Client: The target is a bacterial cytoplasmic protein: MFDKRDLVRLANMKMPFGKYSGRVLIDLPEPYLLWFAKQGFPDGELGRLLALTLEMKIEGLEEVIRPLKGFSLDAQA

The starting antibody Fv is: VH: QVQLQQSGPRLVRPSQTLSLTCAISGDSISSSFVAWSWIRQSPSRGLEWLGRTFHLLSGKNYYAVSVKSRITVNPDTSRNQFTLQLNSVTPEDTALYYCARGAFFGDFRGPFQYWGQGTLVTVSS VL: QSALTQPASVSGSPGQSITISCTGTSSDVGYHDRFSWYQQHPDKAPKVLLYDVSKRASGVSSRFSGSKSGNTASLTISGLQAEDQADYHCSSRASKRLWVFGGGTKLTVL

This is the structural model for those sequences.
Amino acid sequence: MFDKRDLVRLANMKMPFGKYSGRVLIDLPEPYLLWFAKQGFPDGELGRLLALTLEMKIEGLEEVIRPLKGFSLDAQA
Amino acid sequence: QVQLQQSGPRLVRPSQTLSLTCAISGDSISSSFVAWSWIRQSPSRGLEWLGRTFHLLSGKNYYAVSVKSRITVNPDTSRNQFTLQLNSVTPEDTALYYCARGAFFGDFRGPFQYWGQGTLVTVSS
Amino acid sequence: QSALTQPASVSGSPGQSITISCTGTSSDVGYHDRFSWYQQHPDKAPKVLLYDVSKRASGVSSRFSGSKSGNTASLTISGLQAEDQADYHCSSRASKRLWVFGGGTKLTVL
Repeated sequence: MFDKRDLVRLANMKMPFGKYSGRVLIDLPEPYLLWFAKQGFPDGELGRLLALTLEMKIEGLEEVIRPLKGFSLDAQA
Repeated sequence: QVQLQQSGPRLVRPSQTLSLTCAISGDSISSSFVAWSWIRQSPSRGLEWLGRTFHLLSGKNYYAVSVKSRITVNPDTSRNQFTLQLNSVTPEDTALYYCARGAFFGDFRGPFQYWGQGTLVTVSS
Repeated sequence: QSALTQPASVSGSPGQSITISCTGTSSDVGYHDRFSWYQQHPDKAPKVLLYDVSKRASGVSSRFSGSKSGNTASLTISGLQAEDQADYHCSSRASKRLWVFGGGTKLTVL
């Protein structure tokens, strides 16, 4: 299940390993994400968000996500 | 359960604007990871996707090239509905018009999961 | 001319299997295997059967199956029944933001 907070995560969470370590998830190249789709996404939160990132790119919705860079999920605190 | 109820006029004169409404029950126009589309069907062109509104964080609309210059799809969050406006209609716009709801995740992934009942619009003088 | 080509009609007898093809004409069609299939009875709205090439929508009989080879998606109906007589439409992405339908196939059950 995904919610609106996951969109903020796509724009701000960084890839923790691999060729694009340190790159924000929404900025990962689509061929890299397609490779994960073929091999299997990682278990857990990272894999879930990588799958969402790929779907947003497939649907051409990246421009909805990019303005969320710099937003914080703890804004209510 | 999700239901889409269409309304609007059945006859529109050439050069006028065709305006149709799709009212949503069992879901919200603002739901995450869903999209709302208009499709039409005619004997000469079959089913034809016209446009989509994707109301996530900021509304986003996509339109088919064939109608891009004349079409607007408008979400209305206060009435939980969305509308089609098609300007400068001609008899070639005579068709059965459908609204549809799609989803990107969950038990279904695709643009046209639930369909309205259809509205036949005739463009004639 | 649709970017997705379907045969205009197919026919089969009760109990047989039939296959309806849907062929894309450009490299953008079928983007990320986003092919779907819809059944439409006379005077009714289309009803989704399959999505993502081969996944059945909720409540759809396992008699309906799908596959893809190259730019051609196929809908197969096994154990053909009289109520399967309908129009069948394929749909796919034409590009990242655009969707298209095939011309439709009328299935006759003889």

Consultant: All the structures and binding effects discussed here are computed rather than measured.

Client: With each chain numbered sequentially, the first mutant changes heavy-chain serine 32 to asparagine and serine 58 to phenylalanine. What happens?

Consultant: The serines only graze target Lys4 and Val64, respectively. The mutant scores about level with the parent sequence, which is retained. Both replacements graze the same residues, so the extra bulk apparently finds little to grip.

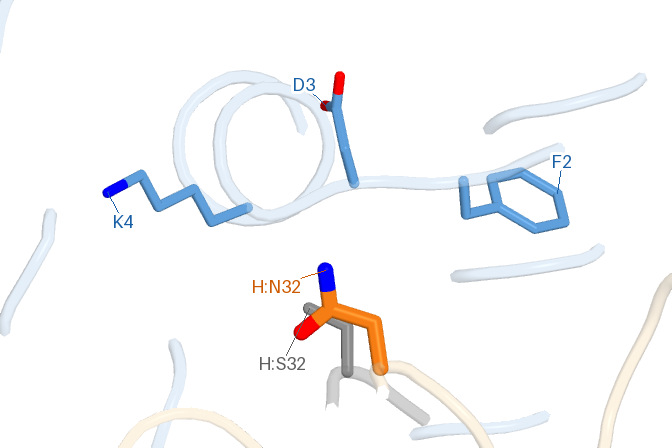
Heavy-chain serine 32 to asparagine, with the old side chain gray, the new one orange, and target Phe2, Asp3 and Lys4 blue. Dashes in these pictures mark polar contacts in a single prediction; the description keeps to bonds found in a majority of the models.

Client: What about heavy-chain glycine 110 to arginine?

Consultant: This CDR-H3 glycine has no lasting contact with the target. Predicted binding is essentially unchanged, so the parent sequence stays. The arginine finds no partner either, which may be why its charge adds nothing.

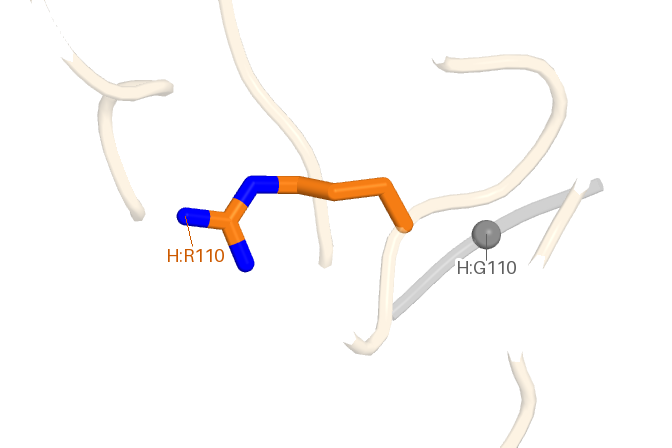
Heavy-chain glycine 110 to arginine, with the old binder overlaid on the new pose.

Client: And heavy-chain arginine 52 to asparagine with light-chain arginine 34 to isoleucine?

Consultant: Heavy-chain Arg52 forms a salt bridge with target Glu59 and a hydrogen bond to its backbone. Light-chain Arg34 pairs with target Glu55 and rests against Ile58. The edits are predicted to impair binding and are dropped. No reliable pose emerges. Removing two positive charges from an acidic helix is a plausible cause, though their effects cannot be separated.

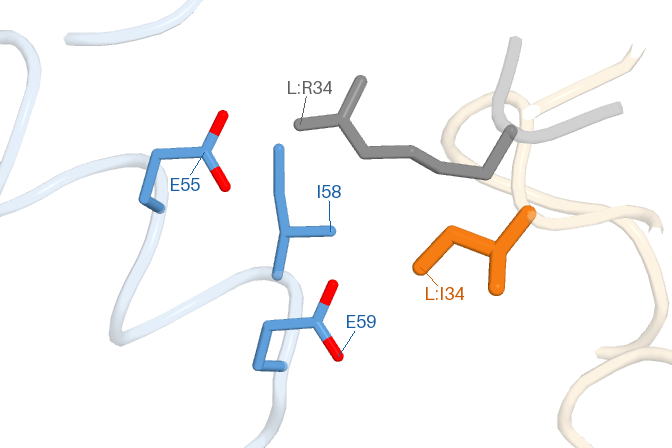
Light-chain arginine 34 to isoleucine, with target Glu55, Ile58 and Glu59.

Client: How about heavy-chain phenylalanine 54 to glutamate and arginine 109 to tryptophan?

Consultant: The phenylalanine lies against target Leu61, and the arginine forms a salt bridge with target Glu55. This mutant scores far below the parent sequence and cannot be placed with confidence. It probably suffers from putting an acid beside a hydrophobic residue, from losing a charge pair, or both.

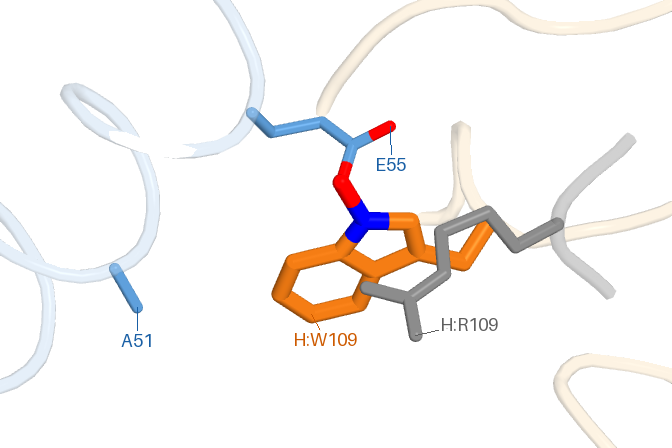
Heavy-chain arginine 109 to tryptophan, with target Ala51 and Glu55.

Client: What does light-chain arginine 93 to methionine do?

Consultant: This CDR-L3 arginine touches target Ile58 and Glu59, hydrogen-bonding to the backbone of the first and forming a salt bridge with the second. The edit is predicted to improve binding and enters the parent sequence. Methionine keeps the Ile58 contact, while light-chain Arg34 picks up a salt bridge to target Glu59. A flexible nonpolar side chain may suffice here because a neighbour can supply the charge.

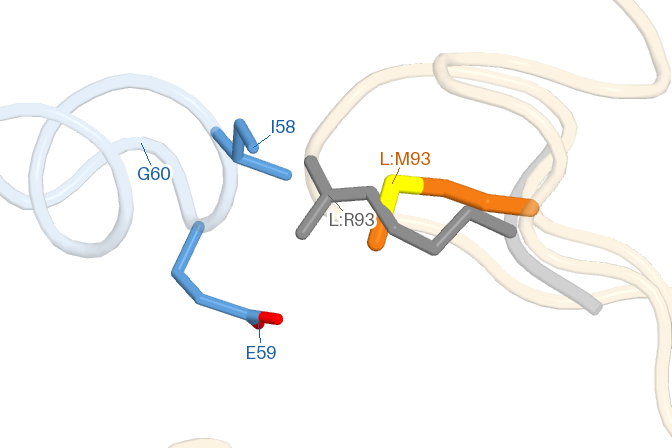
Light-chain arginine 93 to methionine, with target Ile58, Glu59 and Gly60.

Client: Suppose heavy-chain glycine 110 to arginine comes with light-chain alanine 94 to threonine?

Consultant: Neither original residue engages the target consistently. The mutant is superior by the score, and both edits are carried forward. The new residues also stay off the target, but elsewhere heavy-chain Phe54 reaches target Val64, heavy-chain Leu56 reaches target Lys4, and light-chain Arg97 meets target Glu59. Arginine alone made little difference earlier, so the threonine or the combination may adjust the loops indirectly.

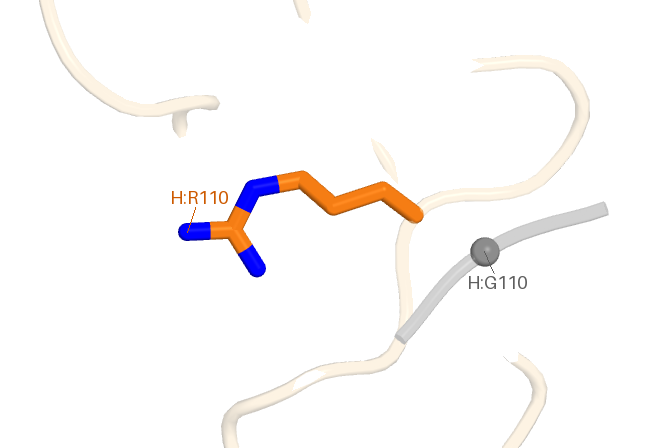
Heavy-chain glycine 110 to arginine, with the previous binder superimposed on this mutant's pose.

Client: And light-chain glycine 30 to leucine?

Consultant: This CDR-L1 glycine makes no persistent target contact. The edit is predicted to impair binding greatly and is discarded. Leucine makes none either, yet contacts shift elsewhere, with heavy-chain Phe33 losing target Leu52. Glycine may allow a loop shape that leucine cannot adopt, though the contacts do not establish that.

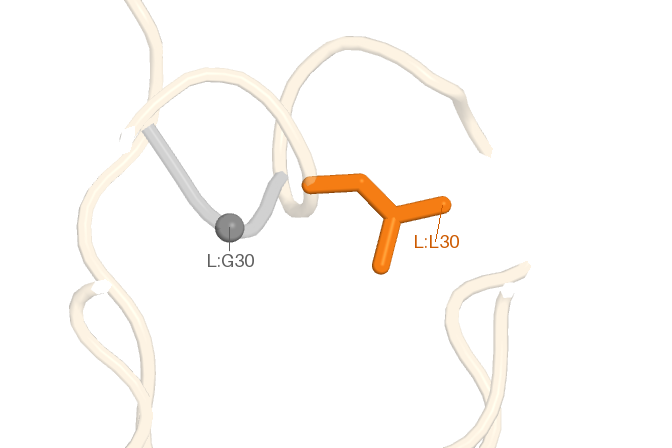
Light-chain glycine 30 to leucine, with the old binder overlaid on the new pose.

Client: What of heavy-chain lysine 60 to isoleucine, phenylalanine 105 to alanine and aspartate 107 to proline together?

Consultant: The lysine touches target Leu61 and forms a salt bridge with Glu63. The phenylalanine covers target Phe2, Ala51, Leu52 and Glu55, while the aspartate has no regular partner. The mutant scores above the parent sequence and replaces it. Isoleucine sits against target Leu61 and Val64, alanine retains Phe2 and Glu55, and proline makes no firm contact. A better hydrophobic match, a stiffer CDR-H3 or less negative charge could each contribute, but no edit can be credited alone.

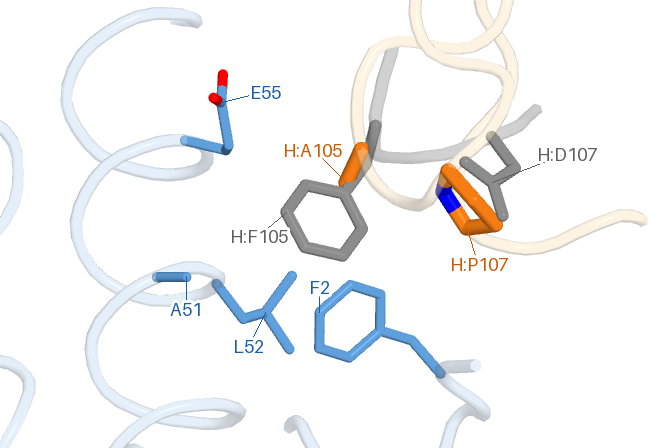
Heavy-chain phenylalanine 105 to alanine and aspartate 107 to proline, with target Phe2, Ala51, Leu52 and Glu55.

Client: How does heavy-chain serine 32 to leucine fare with light-chain arginine 34 to tyrosine?

Consultant: The serine brushes target Lys4, and the arginine pairs with target Glu55 while touching Ile58. This mutant is far inferior by the score. With no dependable pose, its contacts are unknown, but neutral tyrosine cannot replace a salt bridge.

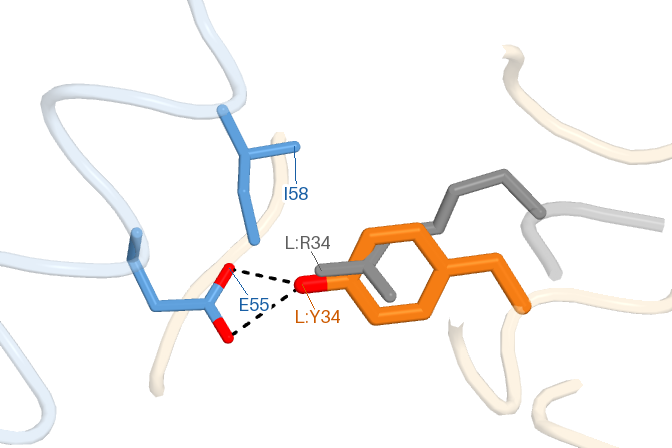
Light-chain arginine 34 to tyrosine, with target Glu55 and Ile58.

Client: And heavy-chain proline 111 to alanine with light-chain arginine 34 to tyrosine?

Consultant: The proline has no stable target contact, whereas the arginine holds target Glu55 and Ile58. The pair scores far below the parent sequence, and its pose is uncertain. The lost charge is a likely cause, though removing proline could also loosen CDR-H3.

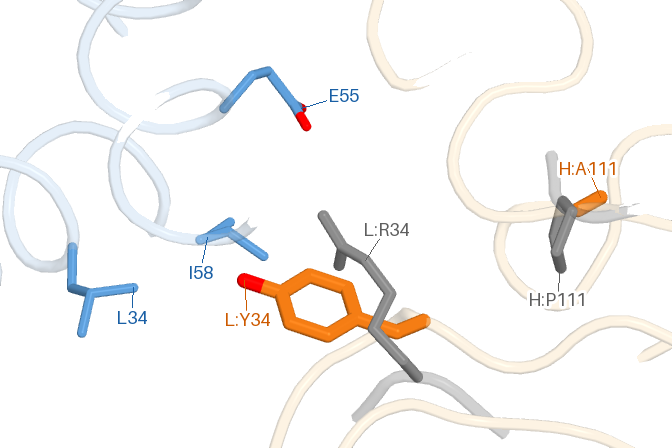
Light-chain arginine 34 to tyrosine and heavy-chain proline 111 to alanine, with target Leu34, Glu55 and Ile58.

Client: What if light-chain aspartate 33 to leucine accompanies light-chain arginine 34 to tyrosine?

Consultant: The aspartate has no settled partner, and the arginine again contacts target Glu55 and Ile58. These edits are predicted to impair binding severely. Leucine only skims target Lys38, while tyrosine keeps Ile58 but loses the bridge to Glu55. That suggests packing cannot stand in for charge here.

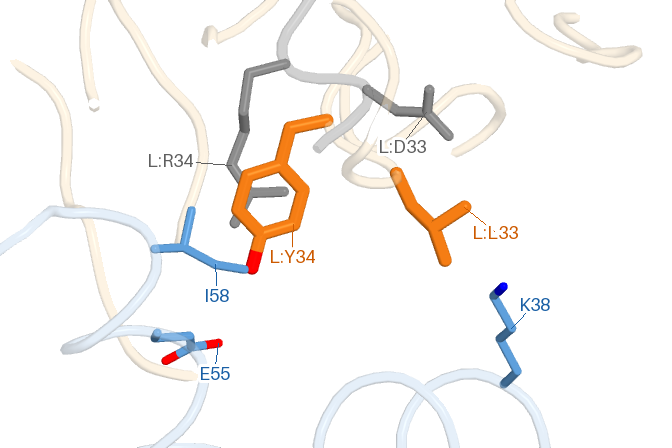
Light-chain arginine 34 to tyrosine and aspartate 33 to leucine, with target Lys38, Glu55 and Ile58.

Client: What about heavy-chain arginine 109 to tyrosine and light-chain histidine 32 to tyrosine?

Consultant: The arginine lies along target Glu55 in a salt bridge. The histidine hydrogen-bonds to target Glu30 and nestles against it, Leu34 and Ile58. By the score, the mutant is far inferior, so the parent sequence stands. Heavy-chain Tyr109 has no lasting hold on the target, while light-chain Tyr32 keeps target Glu30 and Ile58 but loses Leu34. Depriving Glu55 of a partner may be the larger cost, though neither edit is isolated.

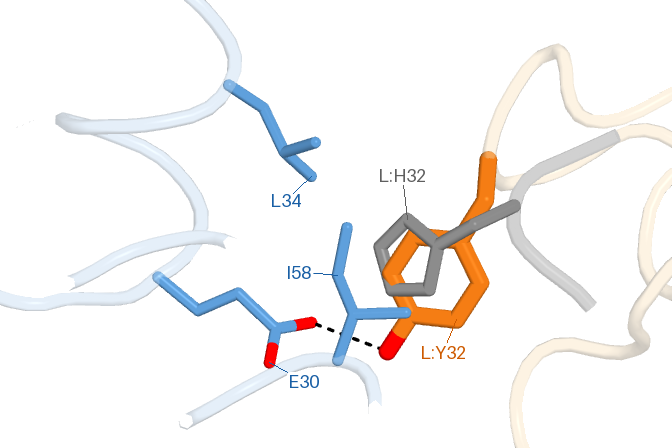
Light-chain histidine 32 to tyrosine, with target Glu30, Leu34 and Ile58.

Client: And heavy-chain alanine 103 to threonine, with light-chain glycine 30 to leucine and arginine 34 to tyrosine?

Consultant: Only the arginine steadily touches the target, at Glu55 and Ile58. The mutant scores far below the parent sequence and yields no trustworthy pose. Both light-chain edits appear in earlier low-scoring mutants, so little can be inferred about the threonine.

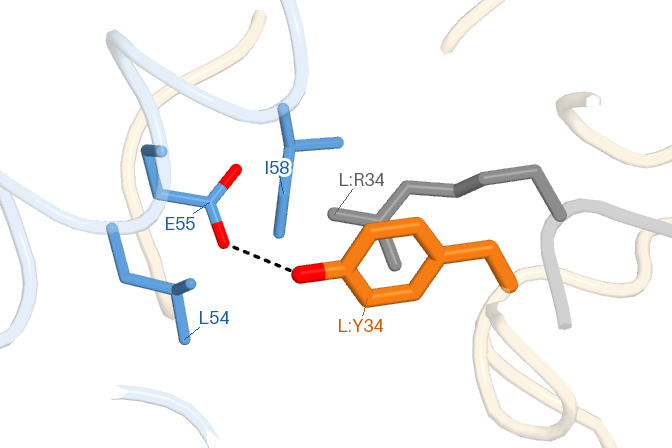
Light-chain arginine 34 to tyrosine, with target Leu54, Glu55 and Ile58.

Client: What follows from light-chain methionine 93 to tyrosine?

Consultant: In the current parent sequence, the methionine only brushes target Ile58 and Glu59. The edit is predicted to impair binding and is left out. Tyrosine presses against Ile58 and hydrogen-bonds to its backbone, but heavy-chain contacts with target Lys4, Met56 and Leu68 are lost. The rigid ring may gain its local fit at the expense of the wider interface.

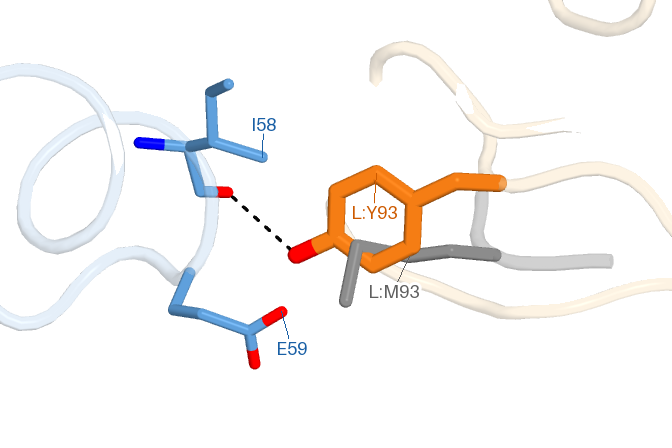
Light-chain methionine 93 to tyrosine, with target Ile58 and Glu59.

Client: How about heavy-chain serine 32 to leucine with light-chain histidine 32 to phenylalanine?

Consultant: The serine scarcely reaches target Lys4. The histidine contacts target Glu30, Leu34 and Ile58, with a hydrogen bond to Glu30. This mutant scores above the parent sequence and takes its place. Leucine lies against target Asp3 and Lys4, and phenylalanine keeps all three of histidine's neighbours without the hydrogen bond. Light-chain Arg97 gains a salt bridge to target Glu30. Added nonpolar contact from either edit may help, with that arginine satisfying the acid.

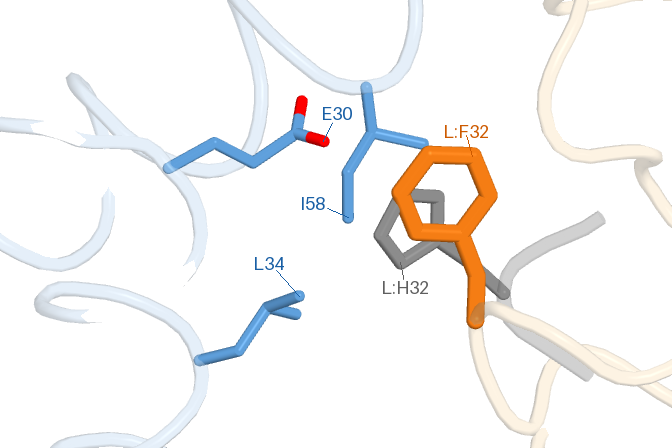
Light-chain histidine 32 to phenylalanine, with target Glu30, Leu34 and Ile58.

Client: And light-chain arginine 34 to tyrosine with light-chain leucine 98 to glutamine?

Consultant: The arginine bridges to target Glu55, and the leucine has no consistent contact. The pair is predicted to impair binding greatly and is not kept. Tyrosine touches target Ile58 instead, while glutamine finds no partner. The missing salt bridge is again the likeliest explanation.

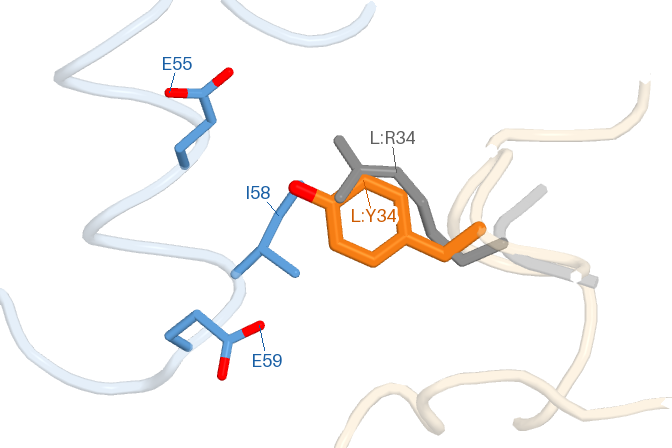
Light-chain arginine 34 to tyrosine, with target Glu55, Ile58 and Glu59.

Client: What about heavy-chain serine 31 to threonine, with light-chain aspartate 33 to leucine and methionine 93 to tyrosine?

Consultant: The serine has no regular contact, the aspartate grazes target Lys38, and the methionine lightly meets target Ile58 and Glu59. The mutant is inferior by the score. Threonine and leucine stay off the target, while tyrosine again contacts Ile58 and hydrogen-bonds to its backbone. These contacts do not explain the decline, though the tyrosine's earlier result makes it a suspect.

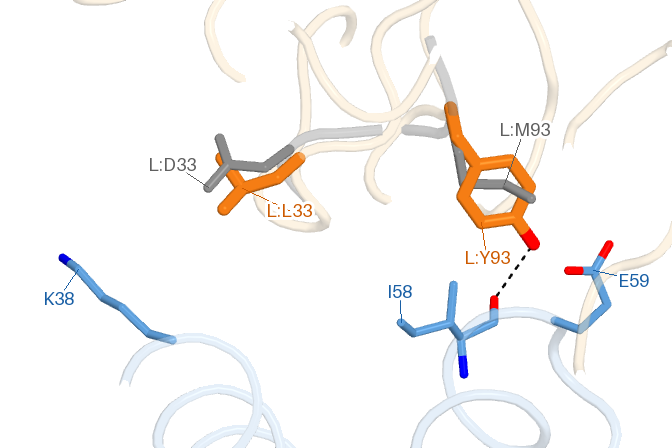
Light-chain methionine 93 to tyrosine and aspartate 33 to leucine, with target Lys38, Ile58 and Glu59.

Client: Which design comes out best overall?

Consultant: The current parent sequence, which scores far above the start and has a confidently predicted interface. It carries heavy-chain Leu32, Ile60, Ala105, Pro107 and Arg110, with light-chain Phe32, Met93 and Thr94.

Its sequence is: VH: QVQLQQSGPRLVRPSQTLSLTCAISGDSISSLFVAWSWIRQSPSRGLEWLGRTFHLLSGINYYAVSVKSRITVNPDTSRNQFTLQLNSVTPEDTALYYCARGAFAGPFRRPFQYWGQGTLVTVSS VL: QSALTQPASVSGSPGQSITISCTGTSSDVGYFDRFSWYQQHPDKAPKVLLYDVSKRASGVSSRFSGSKSGNTASLTISGLQAEDQADYHCSSMTSKRLWVFGGGTKLTVL

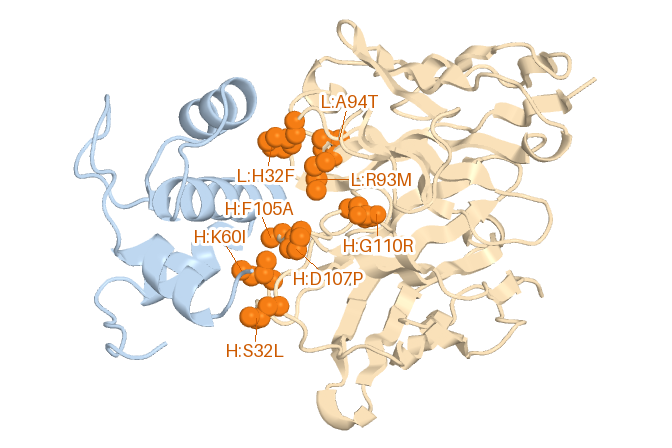
The final complex, with the target pale blue, the binder pale orange and side chains that differ from the start as orange spheres.

Client: So what does this target want from a binder?

Consultant: The predictions favor positive charges facing its glutamates. Heavy-chain Arg109 and light-chain Arg34 pair with target Glu55, heavy-chain Arg52 with target Glu59, and light-chain Arg97 with target Glu30.

Around these they favor aromatic and nonpolar side chains. Heavy-chain Phe33 covers target Phe2, Leu7, Leu52 and Met56, heavy-chain Phe54 and Phe104 meet target Glu59 and Leu61, and heavy-chain Leu32 reaches target Asp3 and Lys4. Light-chain Phe32 rests on target Leu34 and Ile58. At light-chain position 93, methionine scores above both arginine and tyrosine despite their hydrogen bonds.

The predictions argue against bulk at light-chain Gly30, and possibly against an acid at heavy-chain position 54. Above all, they favor keeping light-chain Arg34 and heavy-chain Arg52 and Arg109: although none is edited alone, every mutant lacking one scores below its parent sequence.